A nanobody and its mutants against a bacterial DUF2249 protein

The starting design is a nanobody (VHH) that sits with its CDR2 and CDR3 loops across the strands and neighbouring loops of a bacterial DUF2249 domain-containing protein.

Target sequence: MQLIPENAQKVDVEGATVDFYKFEKDGITYYAFDTSRCGPPEPMVNAMAGLKLITAPNVKLIMINHKMPMGLLNKIEENYDIEKEELPDGRVKLVFSYRPGKSEEANLNDSSCHG

Starting nanobody: QVQLVESGGGVVQPGRSLRLSCAASGFTISDYTMGWYRQAPGKQRELVARIFAGGGGINYADSVKGRFTISRDNSKNTMYLQMNSLKPEDTAVYYCAAFLGTIFKPLEEHWGQGTQVTVSS

Computed backbone of the complex, before any changes:
Amino acid sequence: MQLIPENAQKVDVEGATVDFYKFEKDGITYYAFDTSRCGPPEPMVNAMAGLKLITAPNVKLIMINHKMPMGLLNKIEENYDIEKEELPDGRVKLVFSYRPGKSEEANLNDSSCHG
Amino acid sequence: QVQLVESGGGVVQPGRSLRLSCAASGFTISDYTMGWYRQAPGKQRELVARIFAGGGGINYADSVKGRFTISRDNSKNTMYLQMNSLKPEDTAVYYCAAFLGTIFKPLEEHWGQGTQVTVSS
């Protein structure tokens, strides 16, 4: 099953080290990336870069990773609404949504991996 | 033609070791997430160990942590499972599997036919 539309467009994202893709659905702008083939610190670096784009309720970030990114979640889980799903191949899919009053408080400039 | 072939199964006494091999043909394993699964009679198939494509890391089932080691040799297009300190509970048919999922492409999965591992006195 495809995880994002075939017509999603590759976009440049400041600070990213993997490709990001953009698409629109039902009035929502989605950005998506996949770090499931990366080791530390790439999942954290790219997630922090992507979260900087999530500045309004109509923008969401899709992260595909090889495991639940507990380091990231420990840093920012109170700052976003996060939907989590385990995929059949063991990868995880997270969808981050803007949380008024909380997302503005996120520290997105600390991409260091803590273990 | 895509094919995964397991080998190295057998009958061993508790506490002994076995090494399983999974030889792949028709695709390059370095692009795939590779895994070992097992199924005992009357039980559902369960993950034993998984090694993600690239630098994505390794997962182990809790029941095998510290005893089993998954690895791959990309030059031989072969994945391995080193099984140490085997227990009767490890008795099962062991399957290797390969998964290719990208952000766009449908999930691609391939399975071997399985190799029997029996741990008994």
């Amino acid at each position: 099953m495809q995880l994002i539309p075939e017509n999603a467009q590759k976009v440049d994202v400041e600070g990213a080290t993997v490709d990001f893709y953009k698409f629109e659905k039902d009035g929502i702008t989605y950005y998506a990336f996949d770090t499931s083939r990366c080791g530390p610190p790439e999942p954290m670096v790219n997630a922090m870069a992507g979260l900087k784009l999530i500045t309004a309720p109509n923008v969401k970030l899709i992260m595909i990773n090889h495991k639940m990114p507990m380091g990231l979640l420990n840093k920012i889980e109170e700052n976003y609404d996060i939907e989590k799903e385990e995929l059949p191949d063991g990868r995880v899919k997270l969808v981050f949504s803007y949380r008024p009053g909380k997302s503005e408080e996120a520290n997105l400039n600390d991409s260091s991996c803590h273990g | 033609q895509v094919q995964l072939v397991e080998s190295g199964g057998g009958v061993v006494q508790p506490g002994r070791s076995l090494r399983l091999s999974c030889a792949a043909s028709g695709f390059t394993i370095s692009d795939y997430t590779m895994g070992w699964y097992r199924q005992a009679p009357g039980k559902q198939r369960e993950l034993v160990a998984r090694i993600f494509a690239g630098g994505g890391g390794i997962n182990y089932a809790d029941s095998v942590k510290g005893r089993f080691t998954i690895s791959r040799d990309n030059s031989k297009n072969t994945m391995y499972l080193q099984m140490n300190s085997l227990k009767p509970e490890d008795t099962a048919v062991y399957y290797c599997a390969a998964f290719l999922g990208t952000i766009f492409k449908p999930l691609e999965e391939h399975w071997g036919q399985g190799t029997q591992v029996t741990v008994s006195s």

All structures here are predicted, and every verdict on binding is computed from their interfaces rather than measured. Residues are numbered sequentially along each chain, not by an antibody scheme.

In CDR3, the binder's Ile103 lies against target Ile4 and the strand residues Tyr21, Ala32, Phe33 and Asp34, while Phe104 rests on target Ile4, Glu6 and Tyr21. Binder Phe99, Leu107 and Arg50 gather around the target loop bearing Asp89. In CDR2, Phe52 meets target His66 and Gly90, and the backbone of Gly55 hydrogen-bonds to target Arg37, as does that of Asp31 in CDR1. Each mutant is made from, and compared with, the incumbent, meaning the best design so far.

Lys105Leu, in CDR3, ranks worse than the starting design. The lysine only grazes target Met1 and Gln2, and the mutant cannot be placed reliably on the target. Such light contacts do not explain the loss. Lys105 stays.

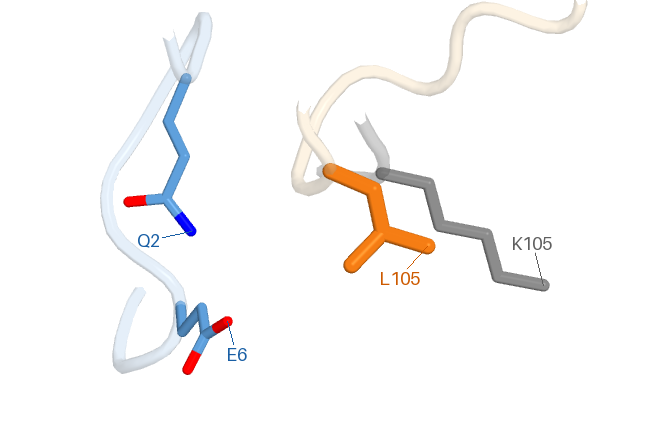
Lys105Leu beside target Gln2 and Glu6, with the old side chain in gray, the new one in orange and target residues in blue. In every panel, a dashed line is a polar contact in that particular model; the text counts only contacts that most of the models share.

With Thr102Trp, also in CDR3, predicted binding is weaker. The threonine sits just within reach of target Leu3, Asp34 and Arg91, whereas the tryptophan mutant has no dependable binding geometry. A large indole ring may be hard to accommodate here, and the threonine is kept.

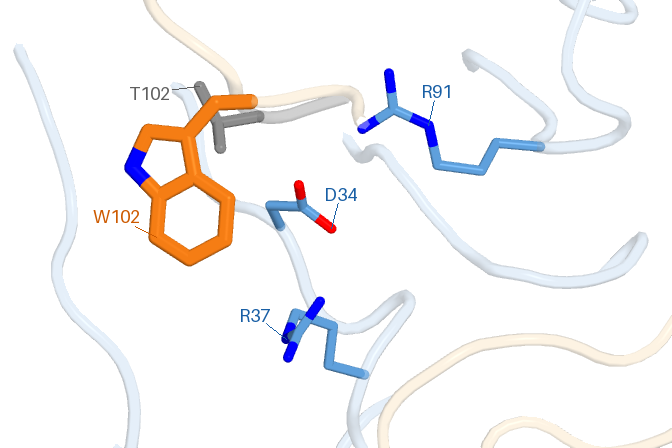
Thr102Trp with target Asp34, Arg37 and Arg91.

Phe52Asn puts a small polar amide in CDR2, and predicted affinity decreases. The phenylalanine lies against target His66 and Gly90; where the asparagine would lie is uncertain. A histidine ring and the exposed backbone of a glycine both offer flat surfaces to an aromatic group, which asparagine probably cannot cover as well.

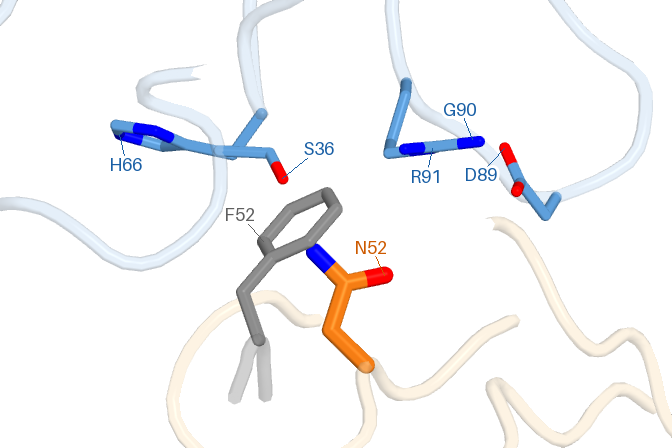
Phe52Asn among target Ser36, His66, Asp89, Gly90 and Arg91.

Phe52Ile, at the same position, is also a poorer predicted binder. No trustworthy arrangement emerges to replace the ring's contacts with target His66 and Gly90. Since isoleucine is hydrophobic but branched, the result suggests that shape matters here as well as nonpolar character. The starting design remains the incumbent.

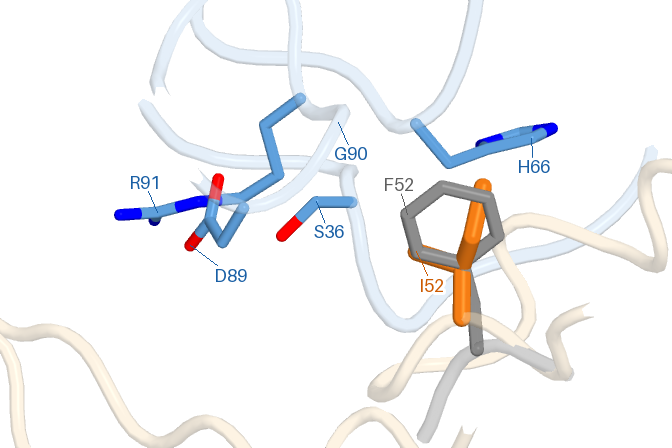
Phe52Ile, laid onto the earlier design's pose, with target Ser36, His66, Asp89, Gly90 and Arg91.

Phe104Gln exchanges a CDR3 ring for an amide and ranks better. The phenylalanine rests on target Ile4, Glu6 and Tyr21. Glutamine still lies against Ile4 and Tyr21, but also hydrogen-bonds to the backbone of target Ala8, while its own backbone bonds to target Gln2. This target loop seems to suit a side chain with a nonpolar stem and a polar tip. The gain comes despite the loss of backbone hydrogen bonds from binder Gly101 to target Arg91 and from binder Ile103 to target Ile4. This mutant becomes the incumbent.

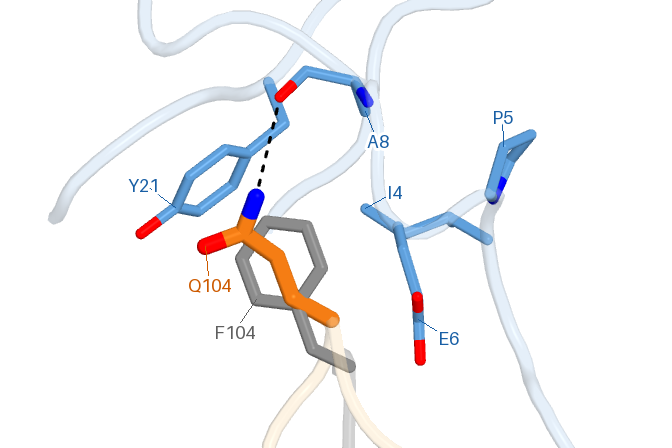
Phe104Gln with target Ile4, Pro5, Glu6, Ala8 and Tyr21.

Next door, Ile103Arg is expected to be a far weaker binder. The isoleucine occupies the patch formed by target Ile4, Tyr21, Ala32, Phe33 and Asp34, and with arginine the nanobody finds no convincing fit. Asp34 might look like a salt-bridge partner, but the rest of the patch is largely hydrophobic, and burying a long, charged side chain there is probably costly. The mutation is dropped.

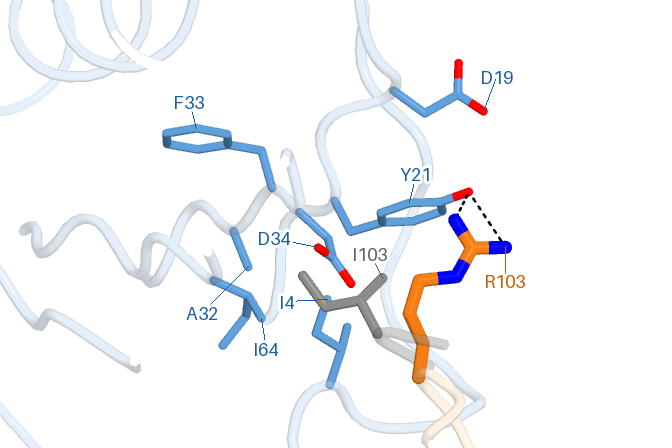
Ile103Arg among target Ile4, Asp19, Tyr21, Ala32, Phe33, Asp34 and Ile64.

Predicted affinity decreases sharply with Phe99Leu, near the base of CDR3. The phenylalanine presses against target Asp89, while the leucine mutant's placement is too uncertain to read. An aromatic ring can pack against the backbone and methylene group of even a charged residue, and leucine may lack the reach or breadth to do so here. Phe99 is retained.

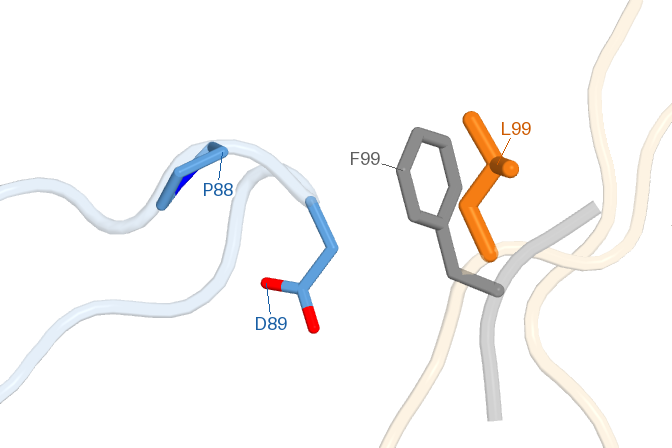
Phe99Leu beside target Pro88 and Asp89.

The CDR3 mutant Pro106Tyr ranks worse. Proline rests on target Gln2. Tyrosine instead lies against target Asp89 and makes a main-chain hydrogen bond with target Met1, while binder Leu107 loses its own contact with Asp89. The new contacts may thus come at a neighbour's expense, and removing proline's rigid ring may also loosen the loop. The incumbent stands.

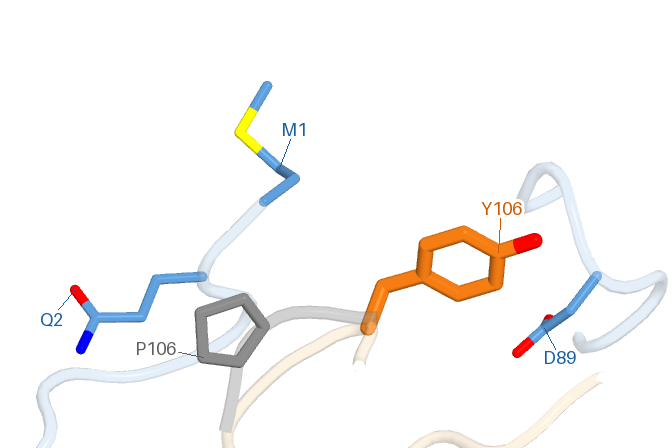
Pro106Tyr with target Met1, Gln2 and Asp89.

Gly101Trp, again in CDR3, leaves predicted binding about the same. Glycine hardly reaches target Asp34 and Arg91. Tryptophan spreads over target Met1, Gln2, Leu3, Leu87, Pro88 and Asp89 and hydrogen-bonds to the Met1 backbone, while its own backbone bonds to Arg91. However, binder Gln104 loses its backbone bond to target Gln2, and binder Leu107 comes away from Asp89. Gains and losses plausibly cancel, so a broader footprint need not raise the rank. Gly101 stays.

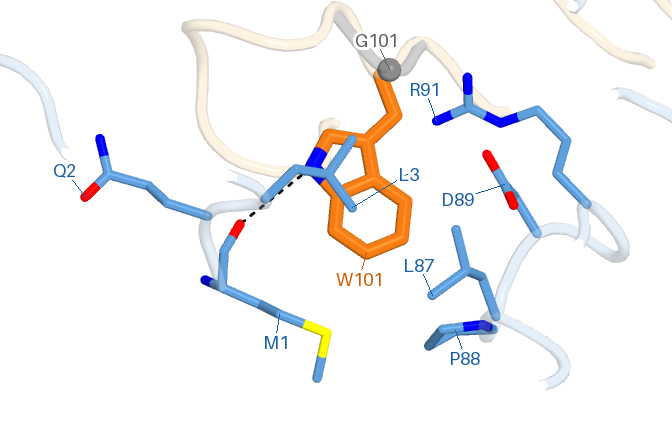
Gly101Trp with target Met1, Gln2, Leu3, Leu87, Pro88, Asp89 and Arg91.

In CDR2, Ala53Glu makes a much poorer predicted binder. The incumbent's alanine only brushes target Ser36 and Arg37, and the mutant has no well-defined position on the target. A nearby arginine does not guarantee a useful salt bridge: glutamate may need more room, or more water around its charge, than this spot allows. The alanine is kept.

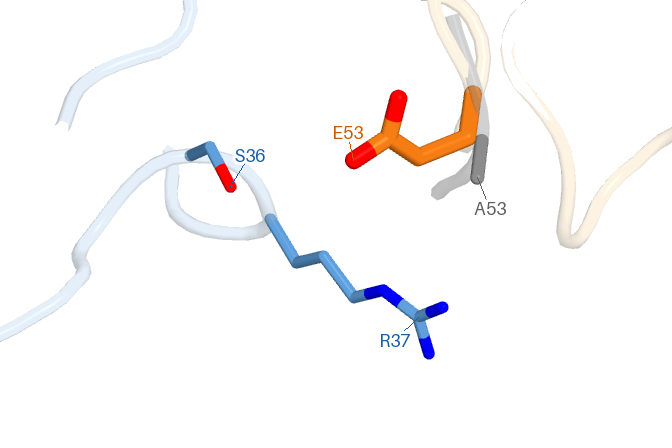
Ala53Glu beside target Ser36 and Arg37.

Asp31Glu lengthens an acidic side chain in CDR1 and ranks about level with the incumbent. The backbone hydrogen bond to target Arg37 gives way to a glancing contact. Binder Phe52 also loses touch with target His66, and binder Gln104 with target Ile4. The contacts do not explain why the rank holds, and the mutation is not carried forward.

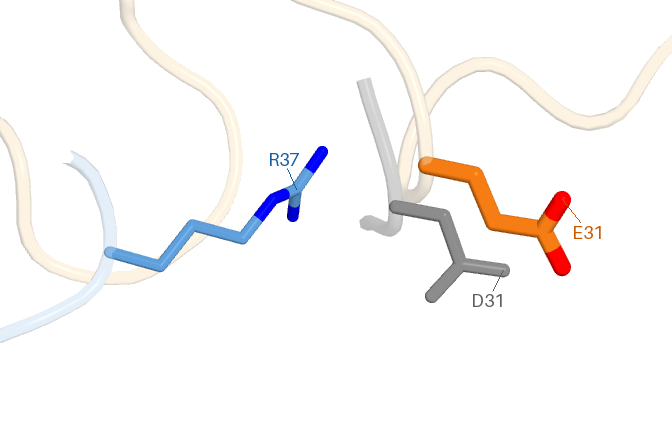
Asp31Glu beside target Arg37.

With Ile103Leu in CDR3, predicted affinity increases. Leucine keeps the isoleucine's contacts with target Ile4, Tyr21, Ala32, Phe33 and Asp34, adds target Leu3, and pairs its backbone with those of Leu3 and Ile4. Binder Gln104 now also lies against target Glu6 and hydrogen-bonds to its backbone. Moving the branch point one carbon outward probably lets the main chain settle against the target's N-terminal segment while the hydrophobic patch stays covered. The new incumbent carries both Leu103 and Gln104.

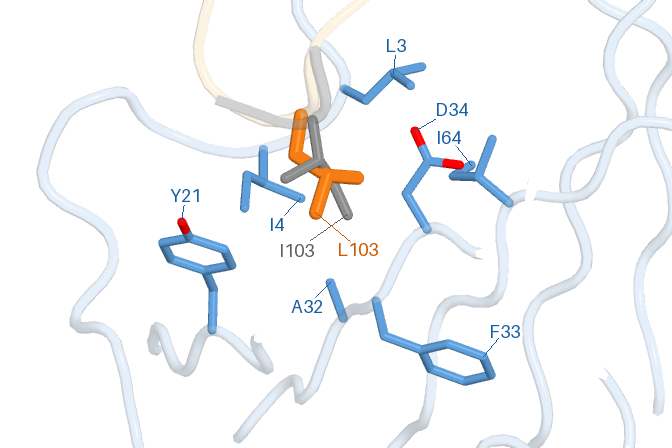
Ile103Leu among target Leu3, Ile4, Tyr21, Ala32, Phe33, Asp34 and Ile64.

Gly55Gln adds a polar side chain to CDR2, and predicted binding is far stronger. Glycine and glutamine make the same main-chain hydrogen bond with target Arg37, so the contacts do not account for the gain. One possibility is that glutamine, with less backbone freedom, steadies the loop in a shape suited to that bond. Gln55 joins Leu103 and Gln104 in the incumbent.

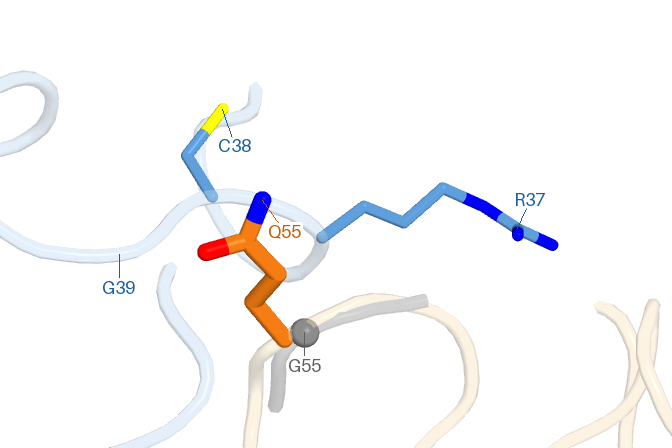
Gly55Gln with target Arg37, Cys38 and Gly39.

The adjacent mutation, Gly56Leu, is expected to give a weaker binder. Glycine skims target Ser36 and His66, whereas leucine lies against target Arg37, Cys38 and His66. Meanwhile, main-chain bonds disappear between binder Gln55 and target Arg37 and between binder Leu103 and target Leu3, and binder Phe52 no longer reaches target Arg91. The added bulk appears to shift the nanobody enough to disturb both loops, so Gly56 remains.

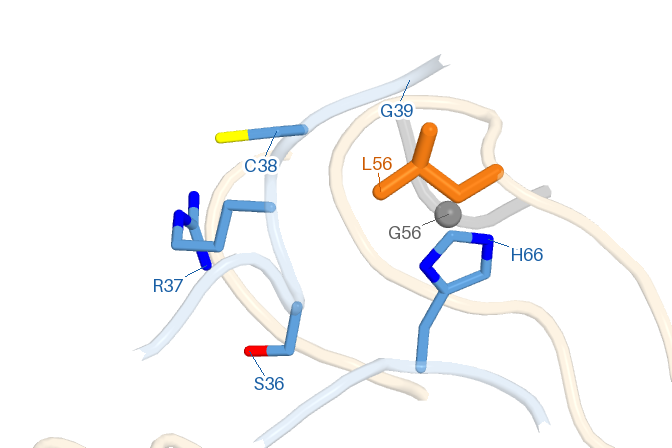
Gly56Leu with target Ser36, Arg37, Cys38, Gly39 and His66.

Phe52Leu, in CDR2, ranks far worse. In the incumbent the ring spans target His66, Gly90 and Arg91, of which leucine retains only Gly90. Binder Arg50 loses its hydrogen bond to the backbone of target Asp89, and binder Gln55 its bond with target Arg37, although the backbone of binder Gly101 gains one to Arg91. Taken with the asparagine and isoleucine mutants, this points to a need for a broad, flat ring. Phe52 stays.

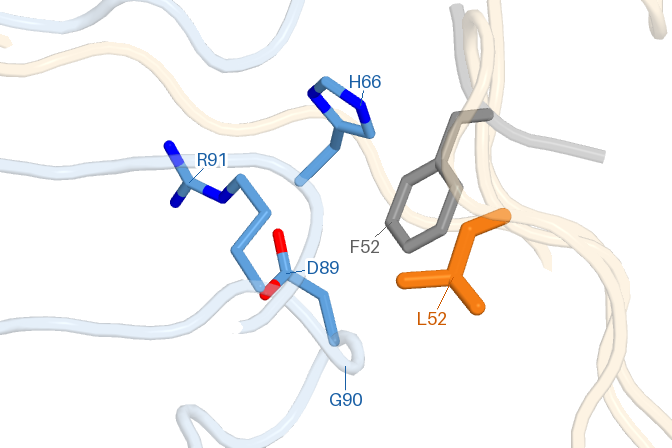
Phe52Leu with target His66, Asp89, Gly90 and Arg91.

Ala53Gly removes a methyl group from CDR2, and predicted binding weakens. Both residues make only faint contact with target Ser36 and Arg37, and the backbone of binder Gly56 even gains a hydrogen bond to target His66, so the contacts leave the result unexplained. Alanine may be small enough to fit where glutamate does not, yet restrain the loop more than glycine. The incumbent is unchanged.

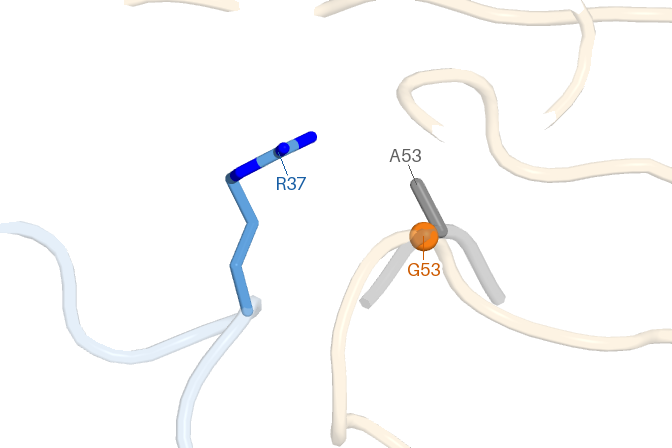
Ala53Gly beside target Arg37.

The best design overall combines Gly55Gln, Ile103Leu and Phe104Gln. It ranks far better than the start, and its interface is predicted with confidence.

Final nanobody: QVQLVESGGGVVQPGRSLRLSCAASGFTISDYTMGWYRQAPGKQRELVARIFAGQGGINYADSVKGRFTISRDNSKNTMYLQMNSLKPEDTAVYYCAAFLGTLQKPLEEHWGQGTQVTVSS

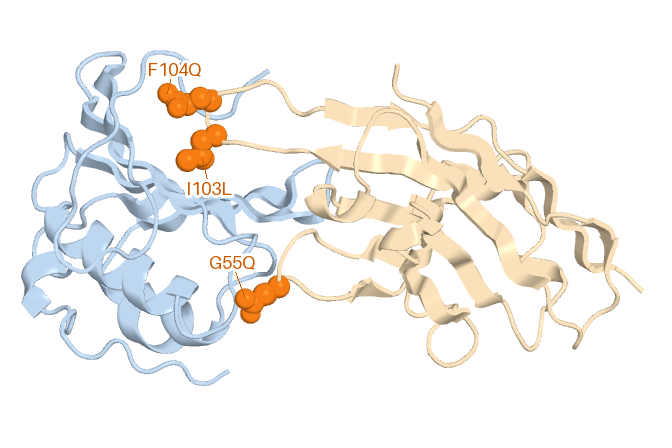
The whole final complex, with the target in pale blue, the binder in pale orange and the side chains introduced by Gly55Gln, Ile103Leu and Phe104Gln as orange spheres.

Against this target, the predictions favor a CDR3 that covers the hydrophobic patch around target Ile4, Tyr21 and Phe33 while hydrogen-bonding to the backbone of the N-terminal loop. Binder position 103 does best with an aliphatic side chain, leucine ahead of isoleucine. At 104, glutamine is preferred to phenylalanine, probably because it both packs and reaches the backbone of target Glu6 and Ala8.

Elsewhere, the predictions favor aromatic rings at binder position 52, against target His66, Gly90 and Arg91, and at 99, against target Asp89, where binder Arg50 and Leu107 also make contact. Along the target's Arg37 loop, they prefer glutamine to glycine at binder position 55, with alanine at 53 and glycine at 56.

The largest predicted penalties come from arginine at binder position 103, glutamate at 53, and leucine in place of the ring at 52 or 99. Leucine at 56 or 105, tryptophan at 102 and tyrosine at 106 are also disfavored. In these models, a bulkier side chain brings no advantage at 56, 101 or 106, where its new contacts arrive together with the loss of existing ones.